The surface this binder covered, on a thioredoxin domain-containing protein from Comamonadaceae, comprised an exposed strand, a largely hydrophobic helix face beside it, an acidic loop and a stretch near the C-terminus. The binder was a 72-residue miniprotein. All structures and outcomes here were computed, so the effects on binding, however plausible, remain unmeasured predictions.

Target sequence: MANASAIEPTVRVVCLCASWCGVCRDFVSQYQETMRATPSVVFDWYDIEDDVERLGDVDVESFPCILIGVQGEPVFFGPITPNRGSLELLIQRAPNMTPLPQSQVDRDRLETILRIK

Starting binder sequence: GRRRRRIRSFLFTFEFRGNTYLGAAYYYYDDDDDYYLYYENLNILDVDEADEELIEAAKEKAKEKAEEIKKR

In silico complex, binder last:
């Protein structure tokens, strides 16, 4: 039902992972299926080691780590159960979630990541 | 880094009256390694409207998950 309106807020999903992580490798297909199921959402996938120059000093504690932004404001940043169902539900709810509280370090970095072209 | 106040989201599953639910919760911690669970935006993702008993069950599980994360 994400196809109900063209004026819906822009939702962007960023997965932060590492190629040496087995859970990350297993999650790729679920992430791709979610992308196909929600074409109105912008998806990115970054490797915390390969993409360090673009990501900066973001602190990722466990994988897969999902960052979700609504109109550029982060509403979720943390690890998820690596399955399509959990990610789809998060995406469905994201426009109704309150943005994460302000933190000088975390919030600025997350907003920067959400703007990577 | 982790020495500054940070916020983290996490997912958790819980059982209530024979059904499985998926929740999202948030915690933050400051430079003194104290953390606080942020219940104001606790979400039960697969329910449109939750009664107080379901919310309380979600809060109990969110606390368990947050403690597990903190011990790492």
């Amino acid at each position: 039902m994400a196809n109900a309106s063209a004026i819906e807020p822009t939702v962007r999903v960023v997965c932060l992972c590492a190629s040496w992580c087995g859970v990350c490798r297993d999650f790729v297909s679920q992430y791709q299926e979610t992308m196909r199921a929600t074409p109105s959402v912008v998806f990115d996938w970054y490797d915390i080691e390969d993409d360090v120059e673009r990501l900066g000093d973001v602190d990722v504690e466990s994988f897969p780590c999902i960052l979700i932004g609504v109109q550029g404001e982060p509403v979720f940043f943390g690890p998820i159960t690596p399955n399509r169902g959990s990610l789809e539900l998060l995406i469905q709810r994201a426009p109704n979630m309150t943005p994460l509280p302000q933190s000088q370090v975390d919030r600025d970095r997350l907003e920067t990541i959400l703007r990577i072209k | 880094g982790r020495r500054r106040r940070r916020i983290r989201s996490f997912l958790f599953t819980f059982e209530f009256r024979g059904n499985t639910y998926l929740g999202a919760a948030y915690y933050y911690y400051d430079d003194d390694d104290d953390y606080y669970l942020y219940y104001e935006n606790l979400n039960i993702l697969d329910v449109d409207e939750a009664d107080e008993e379901l919310i309380e069950a979600a809060k109990e599980k969110a606390k368990e998950k947050a403690e597990e994360i903190k011990k790492r």

At the start, the binder's first strand paired with the target's backbone through Ser9, which hydrogen bonded to target Phe77. Each step was compared with the parent sequence, meaning the best design up to that point.

The first step changed binder Arg2 to His and Ile44 to Tyr. Both sat in loops, where Arg2 had no stable contact and Ile44 only grazed target Arg93. The pair was predicted to be damaging, and the variant could not be placed on the target with confidence. A tyrosine ring might have crowded the target's helix, but neither change was tested alone.

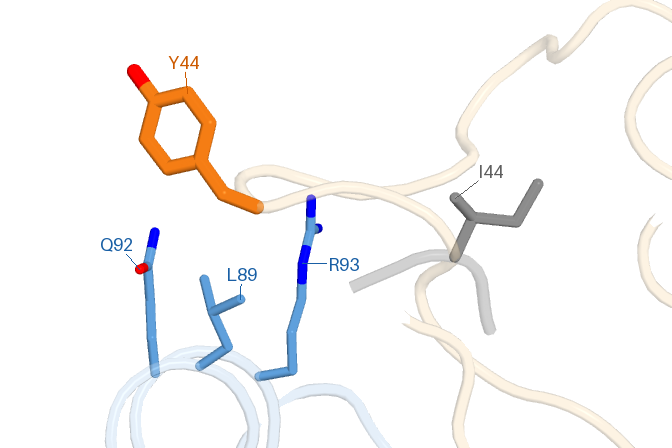
Ile44 to Tyr, overlaid on the parent's pose near target Leu89, Gln92 and Arg93, with the old side chain gray, the new one orange and target residues blue. Dashes in these pictures mark polar contacts in a single prediction; the description keeps to bonds found in a majority of the models.

Next came Leu11 to Phe and Asp46 to Leu. Leu11, on the binder's first strand, lay against target Phe76, Ile80 and Leu90, while the loop residue Asp46 touched target Leu89. This variant came out behind in the prediction, with no reliable binding geometry. Both replacements were hydrophobic, which suggested that hydrophobicity alone was not enough beside these nonpolar residues.

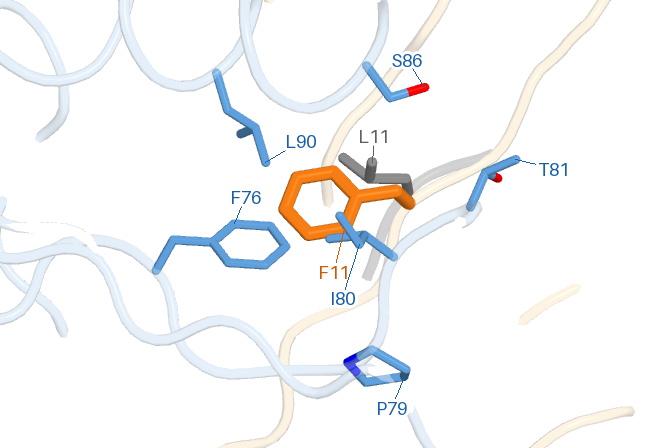
Leu11 to Phe, overlaid on the parent's pose among target Phe76, Ile80 and Leu90.

Step three changed Lys65 to Val in the binder's helix, where the lysine made no lasting contact with the target. The result was superior by the score and became the parent sequence. Val65 did not reach the target either, and binder Tyr38 lost its contact with target Pro101. The contacts did not explain the gain, which may have arisen within the binder's own fold.

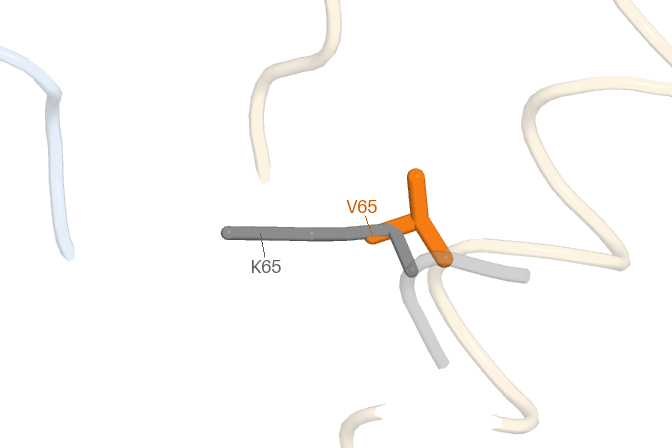
Lys65 to Val, with no target residue near enough to draw.

Arg8 to Ile was then combined with Leu11 to Ser. Arg8, on the first strand, had salt bridges to target Asp59 and Asp106, a hydrogen bond to the Asp59 backbone and contact with Phe77. Leu11 still met target Phe76, Ile80 and Leu90. The variant was inferior by the score, and its placement was uncertain. Isoleucine cannot form salt bridges and serine offers little nonpolar surface, so either could have been responsible.

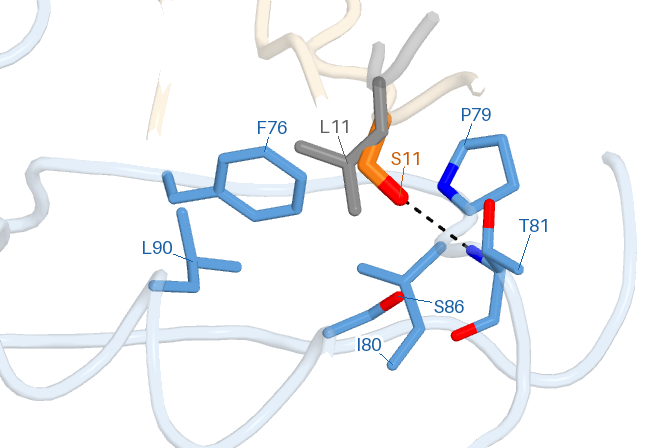
Leu11 to Ser, with target Phe76, Ile80, Ser86 and Leu90.

Step five changed Phe10 to Val and Ile44 to Val. The binder's Phe10, on the first strand, brushed target Phe76 and Pro79, and Ile44 had no steady contact in this parent. The prediction put the pair behind. Neither valine held a contact with the target, although binder Tyr38 regained target Pro101. So little changed at the interface that poorer packing inside the binder was a possible cause.

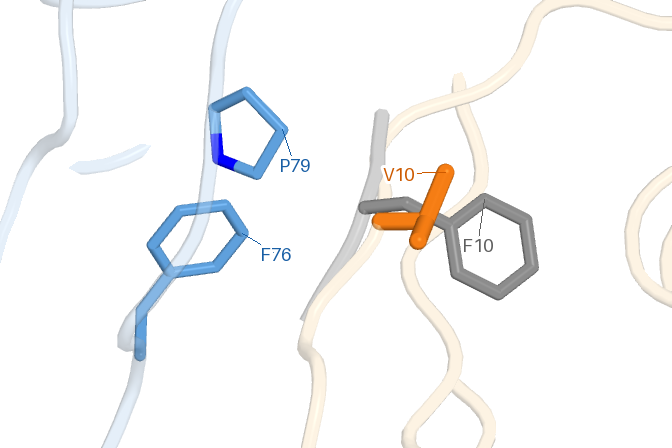
Phe10 to Val, beside target Phe76 and Pro79.

Leu11 to Gly was tried by itself, removing the side chain that rested on target Phe76, Ile80 and Leu90. It was predicted to be severely damaging, and no dependable pose emerged. With only one change, the loss could be assigned to position 11. Glycine probably left the hydrophobic patch uncovered and may also have loosened the strand.

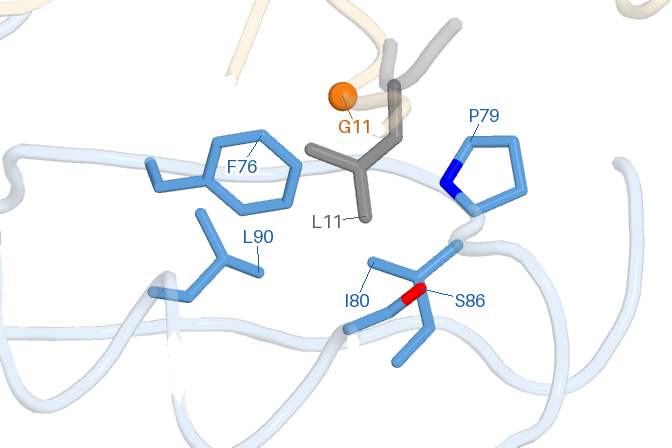
Leu11 to Gly, facing target Phe76, Ile80 and Leu90.

Step seven changed Ile7 to Val on the binder's first strand and Tyr28 to Leu on its second. Ile7 had touched target Pro101, while Tyr28 had no consistent partner. The pair came out far ahead in the prediction and was carried forward. Val7 now lay against target Leu100 and hydrogen bonded through its backbone to Asp106, and Leu28 reached Pro101 and Gln104. Binder Ala24 gained target Phe76, Tyr29 bonded to Asp59, and Arg8 gave up Phe77 and its Asp106 salt bridge while gaining Pro79. The smaller side chains plausibly let the target's C-terminal stretch settle closer, though the credit belonged to the pair.

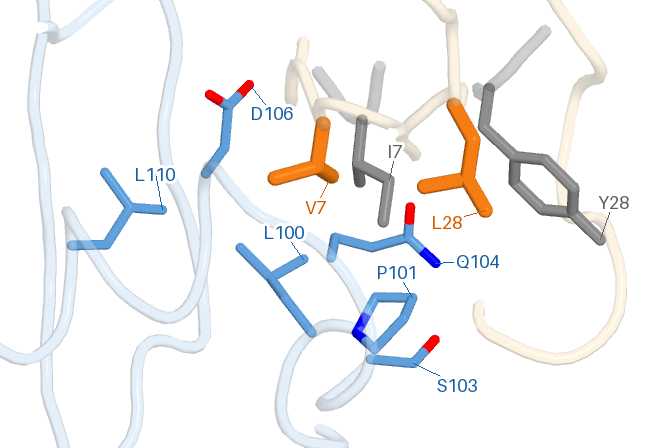
Ile7 to Val and Tyr28 to Leu, with target Leu100, Pro101, Gln104 and Asp106.

Tyr26 to Arg followed, on the binder's second strand, where the ring had rested on target Leu100 and Pro101. By the score, it was inferior. Arg26 kept Leu100 and hydrogen bonded to the backbone of target Val75 and Thr98, but it no longer touched Pro101, and binder Arg8 lost target Glu61 and Pro79. The new bonds, along with added contacts from binder Arg6 and Val7, apparently did not repay those losses. A flat ring may suit this nonpolar spot better than a flexible, charged chain.

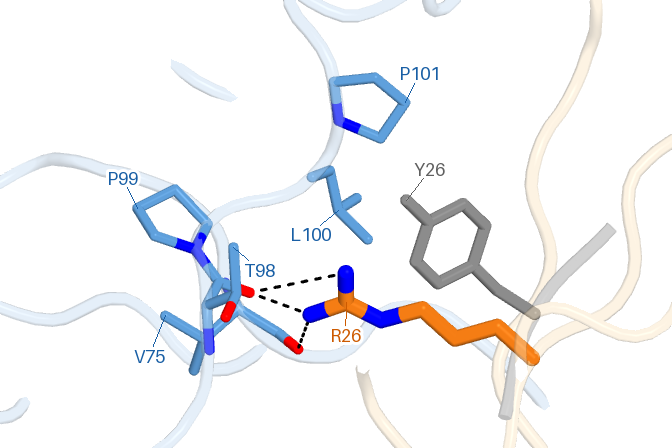
Tyr26 to Arg, near target Val75, Thr98, Leu100 and Pro101.

Step nine paired Arg8 to Trp with Val47 to Asp. The binder's Arg8 had salt bridges to target Asp59 and Glu61 and touched Pro79, while Val47, in a loop, barely reached target Arg93. The variant fell far behind in the prediction. Trp8 spread over target Val60, Glu61, Cys65, Phe77, Gly78 and Pro79, and Asp47 found no stable partner. Broader packing probably could not replace charge pairing at the acidic loop, although Asp47 may have shared the blame.

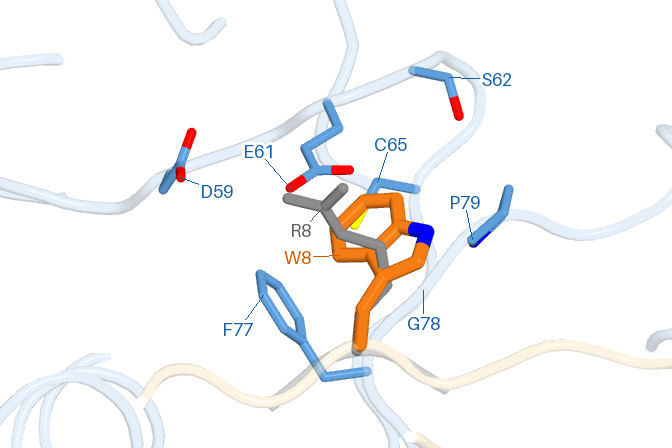
Arg8 to Trp, with target Asp59, Glu61, Cys65, Phe77 and Pro79.

Leu11 to Tyr and Tyr29 to Trp were tested together. Leu11 covered target Phe76, Ile80 and Leu90, and Tyr29, on the binder's second strand, hydrogen bonded to target Asp59. This was predicted to be highly damaging, and the complex could not be modelled confidently. Tyrosine may have been too bulky for the leucine's site, while tryptophan removed the hydroxyl available to Asp59.

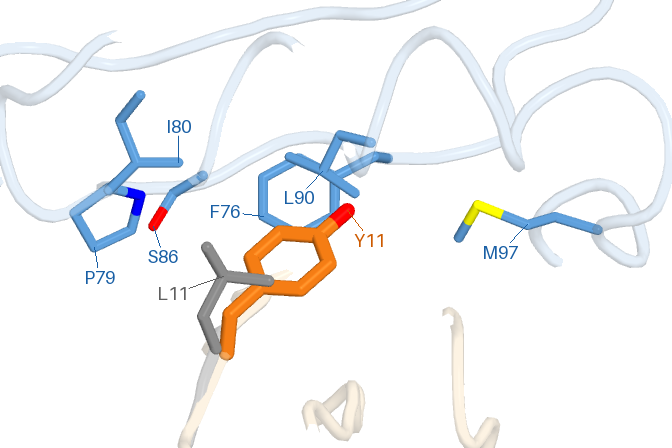
Leu11 to Tyr, overlaid on the parent's pose near target Phe76, Ile80, Leu90 and Met97.

Step eleven changed Tyr26 to Phe and Leu45 to Thr. Tyr26 lay on target Leu100 and Pro101, and the binder's loop residue Leu45 sat against Leu89, Leu90 and Arg93 of the target's helix. The variant was greatly inferior by the score and had no trustworthy pose. Short, polar threonine would cover that helix poorly, which made it a natural suspect, but the missing tyrosine hydroxyl could also have mattered.

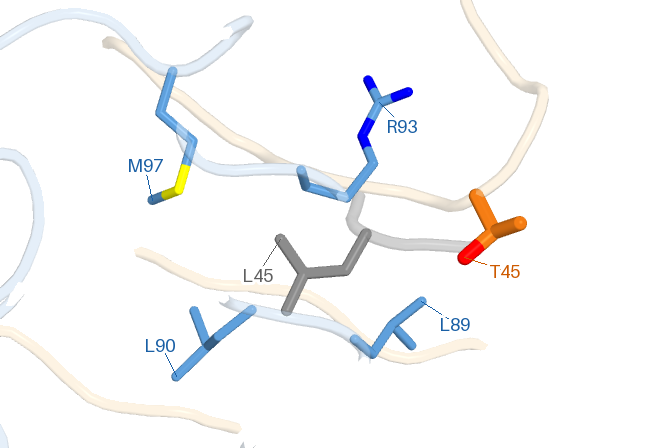
Leu45 to Thr, overlaid on the parent's pose beside target Leu89, Leu90 and Arg93.

Then came Arg8 to Lys and Phe10 to His. Arg8 paired with target Asp59 and Glu61 and touched Pro79, whereas Phe10 lightly touched Phe76 and Pro79. The prediction placed this variant far behind. Lys8 kept the salt bridges and met target Phe77 in place of Pro79, while His10 made no steady contact. Binder Ala24 lost target Phe76, and Tyr26 lost Pro101. Keeping the charge was not enough here, perhaps because arginine's shape mattered or because histidine disturbed the binder's packing.

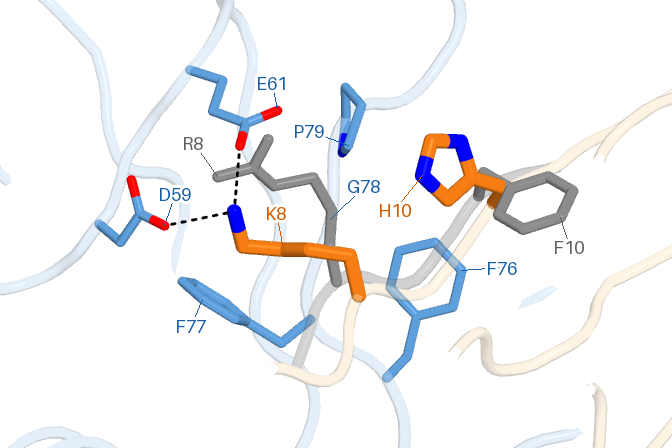
Arg8 to Lys and Phe10 to His, with target Asp59, Glu61, Phe76, Phe77 and Pro79.

Step thirteen changed Asp46 to Gly, in the binder loop touching target Leu89, and Ala66 to Leu, at a helix position with no steady target contact. The combination was predicted to be advantageous and became the parent sequence. Gly46 only skimmed Leu89, and Leu66 stayed off the interface. Binder Asn43 gained target Arg93 and Arg8 traded Pro79 for Phe77, while Ala24 lost Phe76 and Tyr29 its bond to Asp59. Glycine may have relaxed the loop and removed a charge beside a nonpolar residue, or leucine may have firmed up the fold.

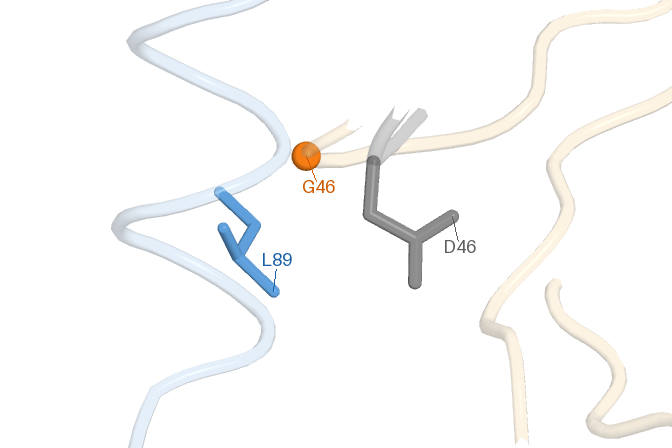
Asp46 to Gly, next to target Leu89.

Val7 to Ile and Leu28 to Tyr restored the starting residues at those positions. In the parent, Val7 touched target Leu100 and Leu28 touched Gln104. The reversal came out far behind in the prediction. Ile7 met Leu100 and Pro101, Tyr28 had no stable contact, and binder Tyr38 returned to target Pro101. This supported the idea that the smaller pair fitted better, without separating its members.

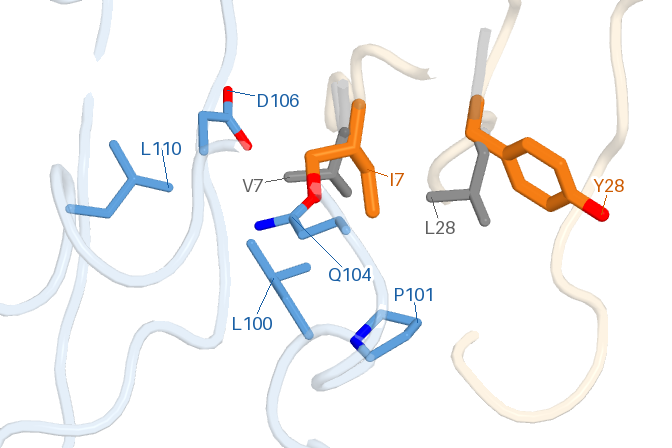
Val7 to Ile and Leu28 to Tyr, with target Leu100, Pro101, Gln104 and Asp106.

Step fifteen changed Phe10 to Tyr and Leu11 to Gln. Phe10 just grazed target Phe76, and Leu11 held its usual place on Phe76, Ile80 and Leu90. The variant was much inferior by the score. Tyr10 reached target Pro79, and Gln11 kept Phe76 and Ile80 and hydrogen bonded to the backbone of Thr81 and Ser86, but lost Leu90. Burying a polar amide in a hydrophobic site likely cost more than those bonds returned, though Tyr10 could have contributed.

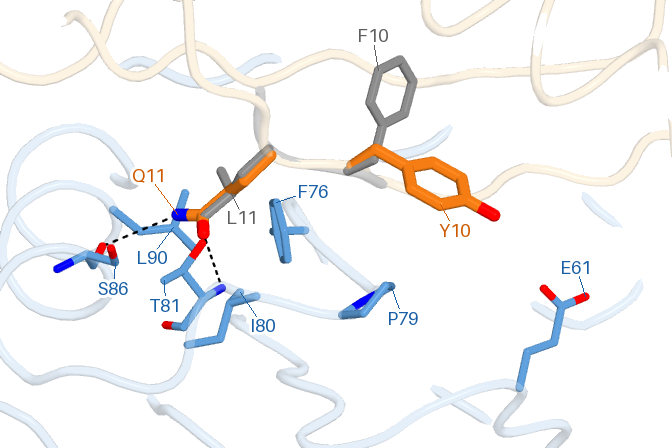
Phe10 to Tyr and Leu11 to Gln, with target Phe76, Pro79, Ile80, Thr81, Ser86 and Leu90.

Glu40 to Gly altered a binder loop residue that had no regular target contact. It was predicted to be tolerated, about level with the parent sequence, which was retained. Gly40 made no steady contact either. Binder Arg8 regained target Pro79, Tyr29 regained Asp59 and Leu28 lost Gln104, so such small shifts could evidently occur with little net effect.

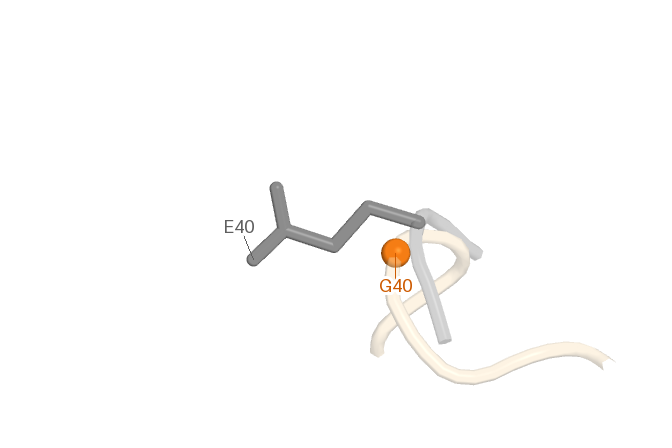
Glu40 to Gly, with no target residue close enough to show.

Step seventeen changed Asp31 to Glu and Leu42 to Val, both in binder loops and neither in steady contact with the target. The pair came out ahead in the prediction and was kept. Val42 remained off the interface, and Glu31 lay near target Asp59, a like charge that would ordinarily be unfavorable. Binder Arg5 gained a backbone pairing with target Asp106, Val7 reached Val105 and Arg8 met Pro79. Contacts from Arg8 to Phe77, Leu28 to Gln104 and Asn41 to Thr98 were lost. Any benefit was probably indirect, since the new side chains did not explain it.

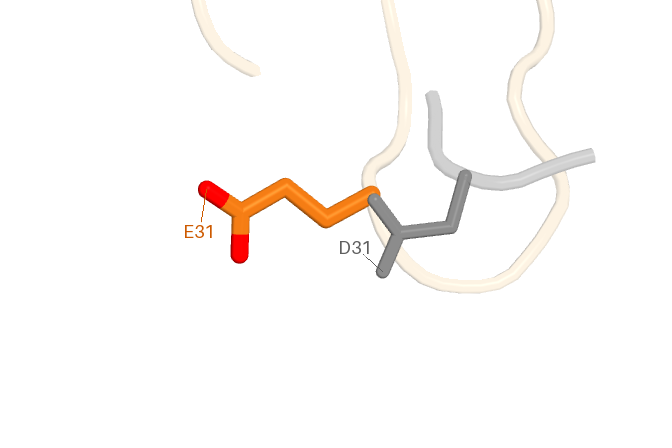
Asp31 to Glu, with no target residue within drawing range.

That variant was the best overall, far superior to the start by the score, with a confidently predicted interface. It carried Ile7 to Val, Tyr28 to Leu, Asp31 to Glu, Leu42 to Val, Asp46 to Gly, Lys65 to Val and Ala66 to Leu.

Final binder sequence: GRRRRRVRSFLFTFEFRGNTYLGAAYYLYDEDDDYYLYYENVNILGVDEADEELIEAAKEKAKEVLEEIKKR

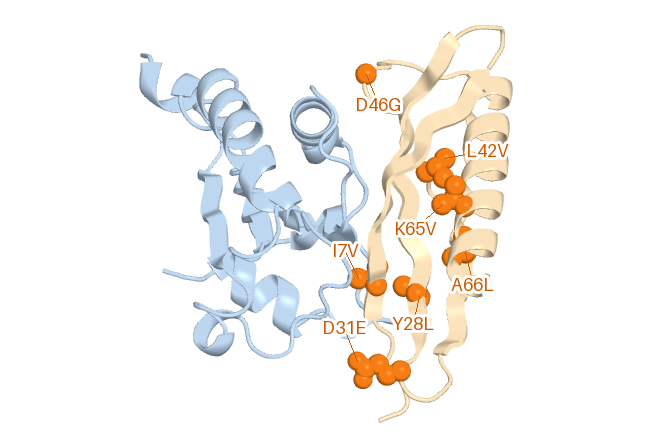
The whole final complex, with the target pale blue, the binder pale orange and side chains that differ from the start as orange spheres.

For this target, the predictions favored a binder strand paired with target Phe77 through Ser9, with leucine at binder position 11 covering target Phe76, Ile80 and Leu90. Every variant with an aromatic, polar or absent side chain there fared worse, though only glycine was tested alone. They also favored arginine at position 8, facing target Asp59 and Glu61, and leucine at 45, against target Leu89, Leu90 and Arg93, both on the evidence of paired changes. Along target Leu100 to Val105, the preferred arrangement was tyrosine at binder position 26 with the compact aliphatic pair Val7 and Leu28.

The predictions argued against trading nonpolar packing for extra hydrogen bonds, or salt bridges for bulk. They also counselled caution in replacing binder Phe10, despite its slight contact, since every variant that did so fell behind. The remaining predicted gains came from loop and helix positions at or beyond the edge of the interface, with the main contact residues left in place.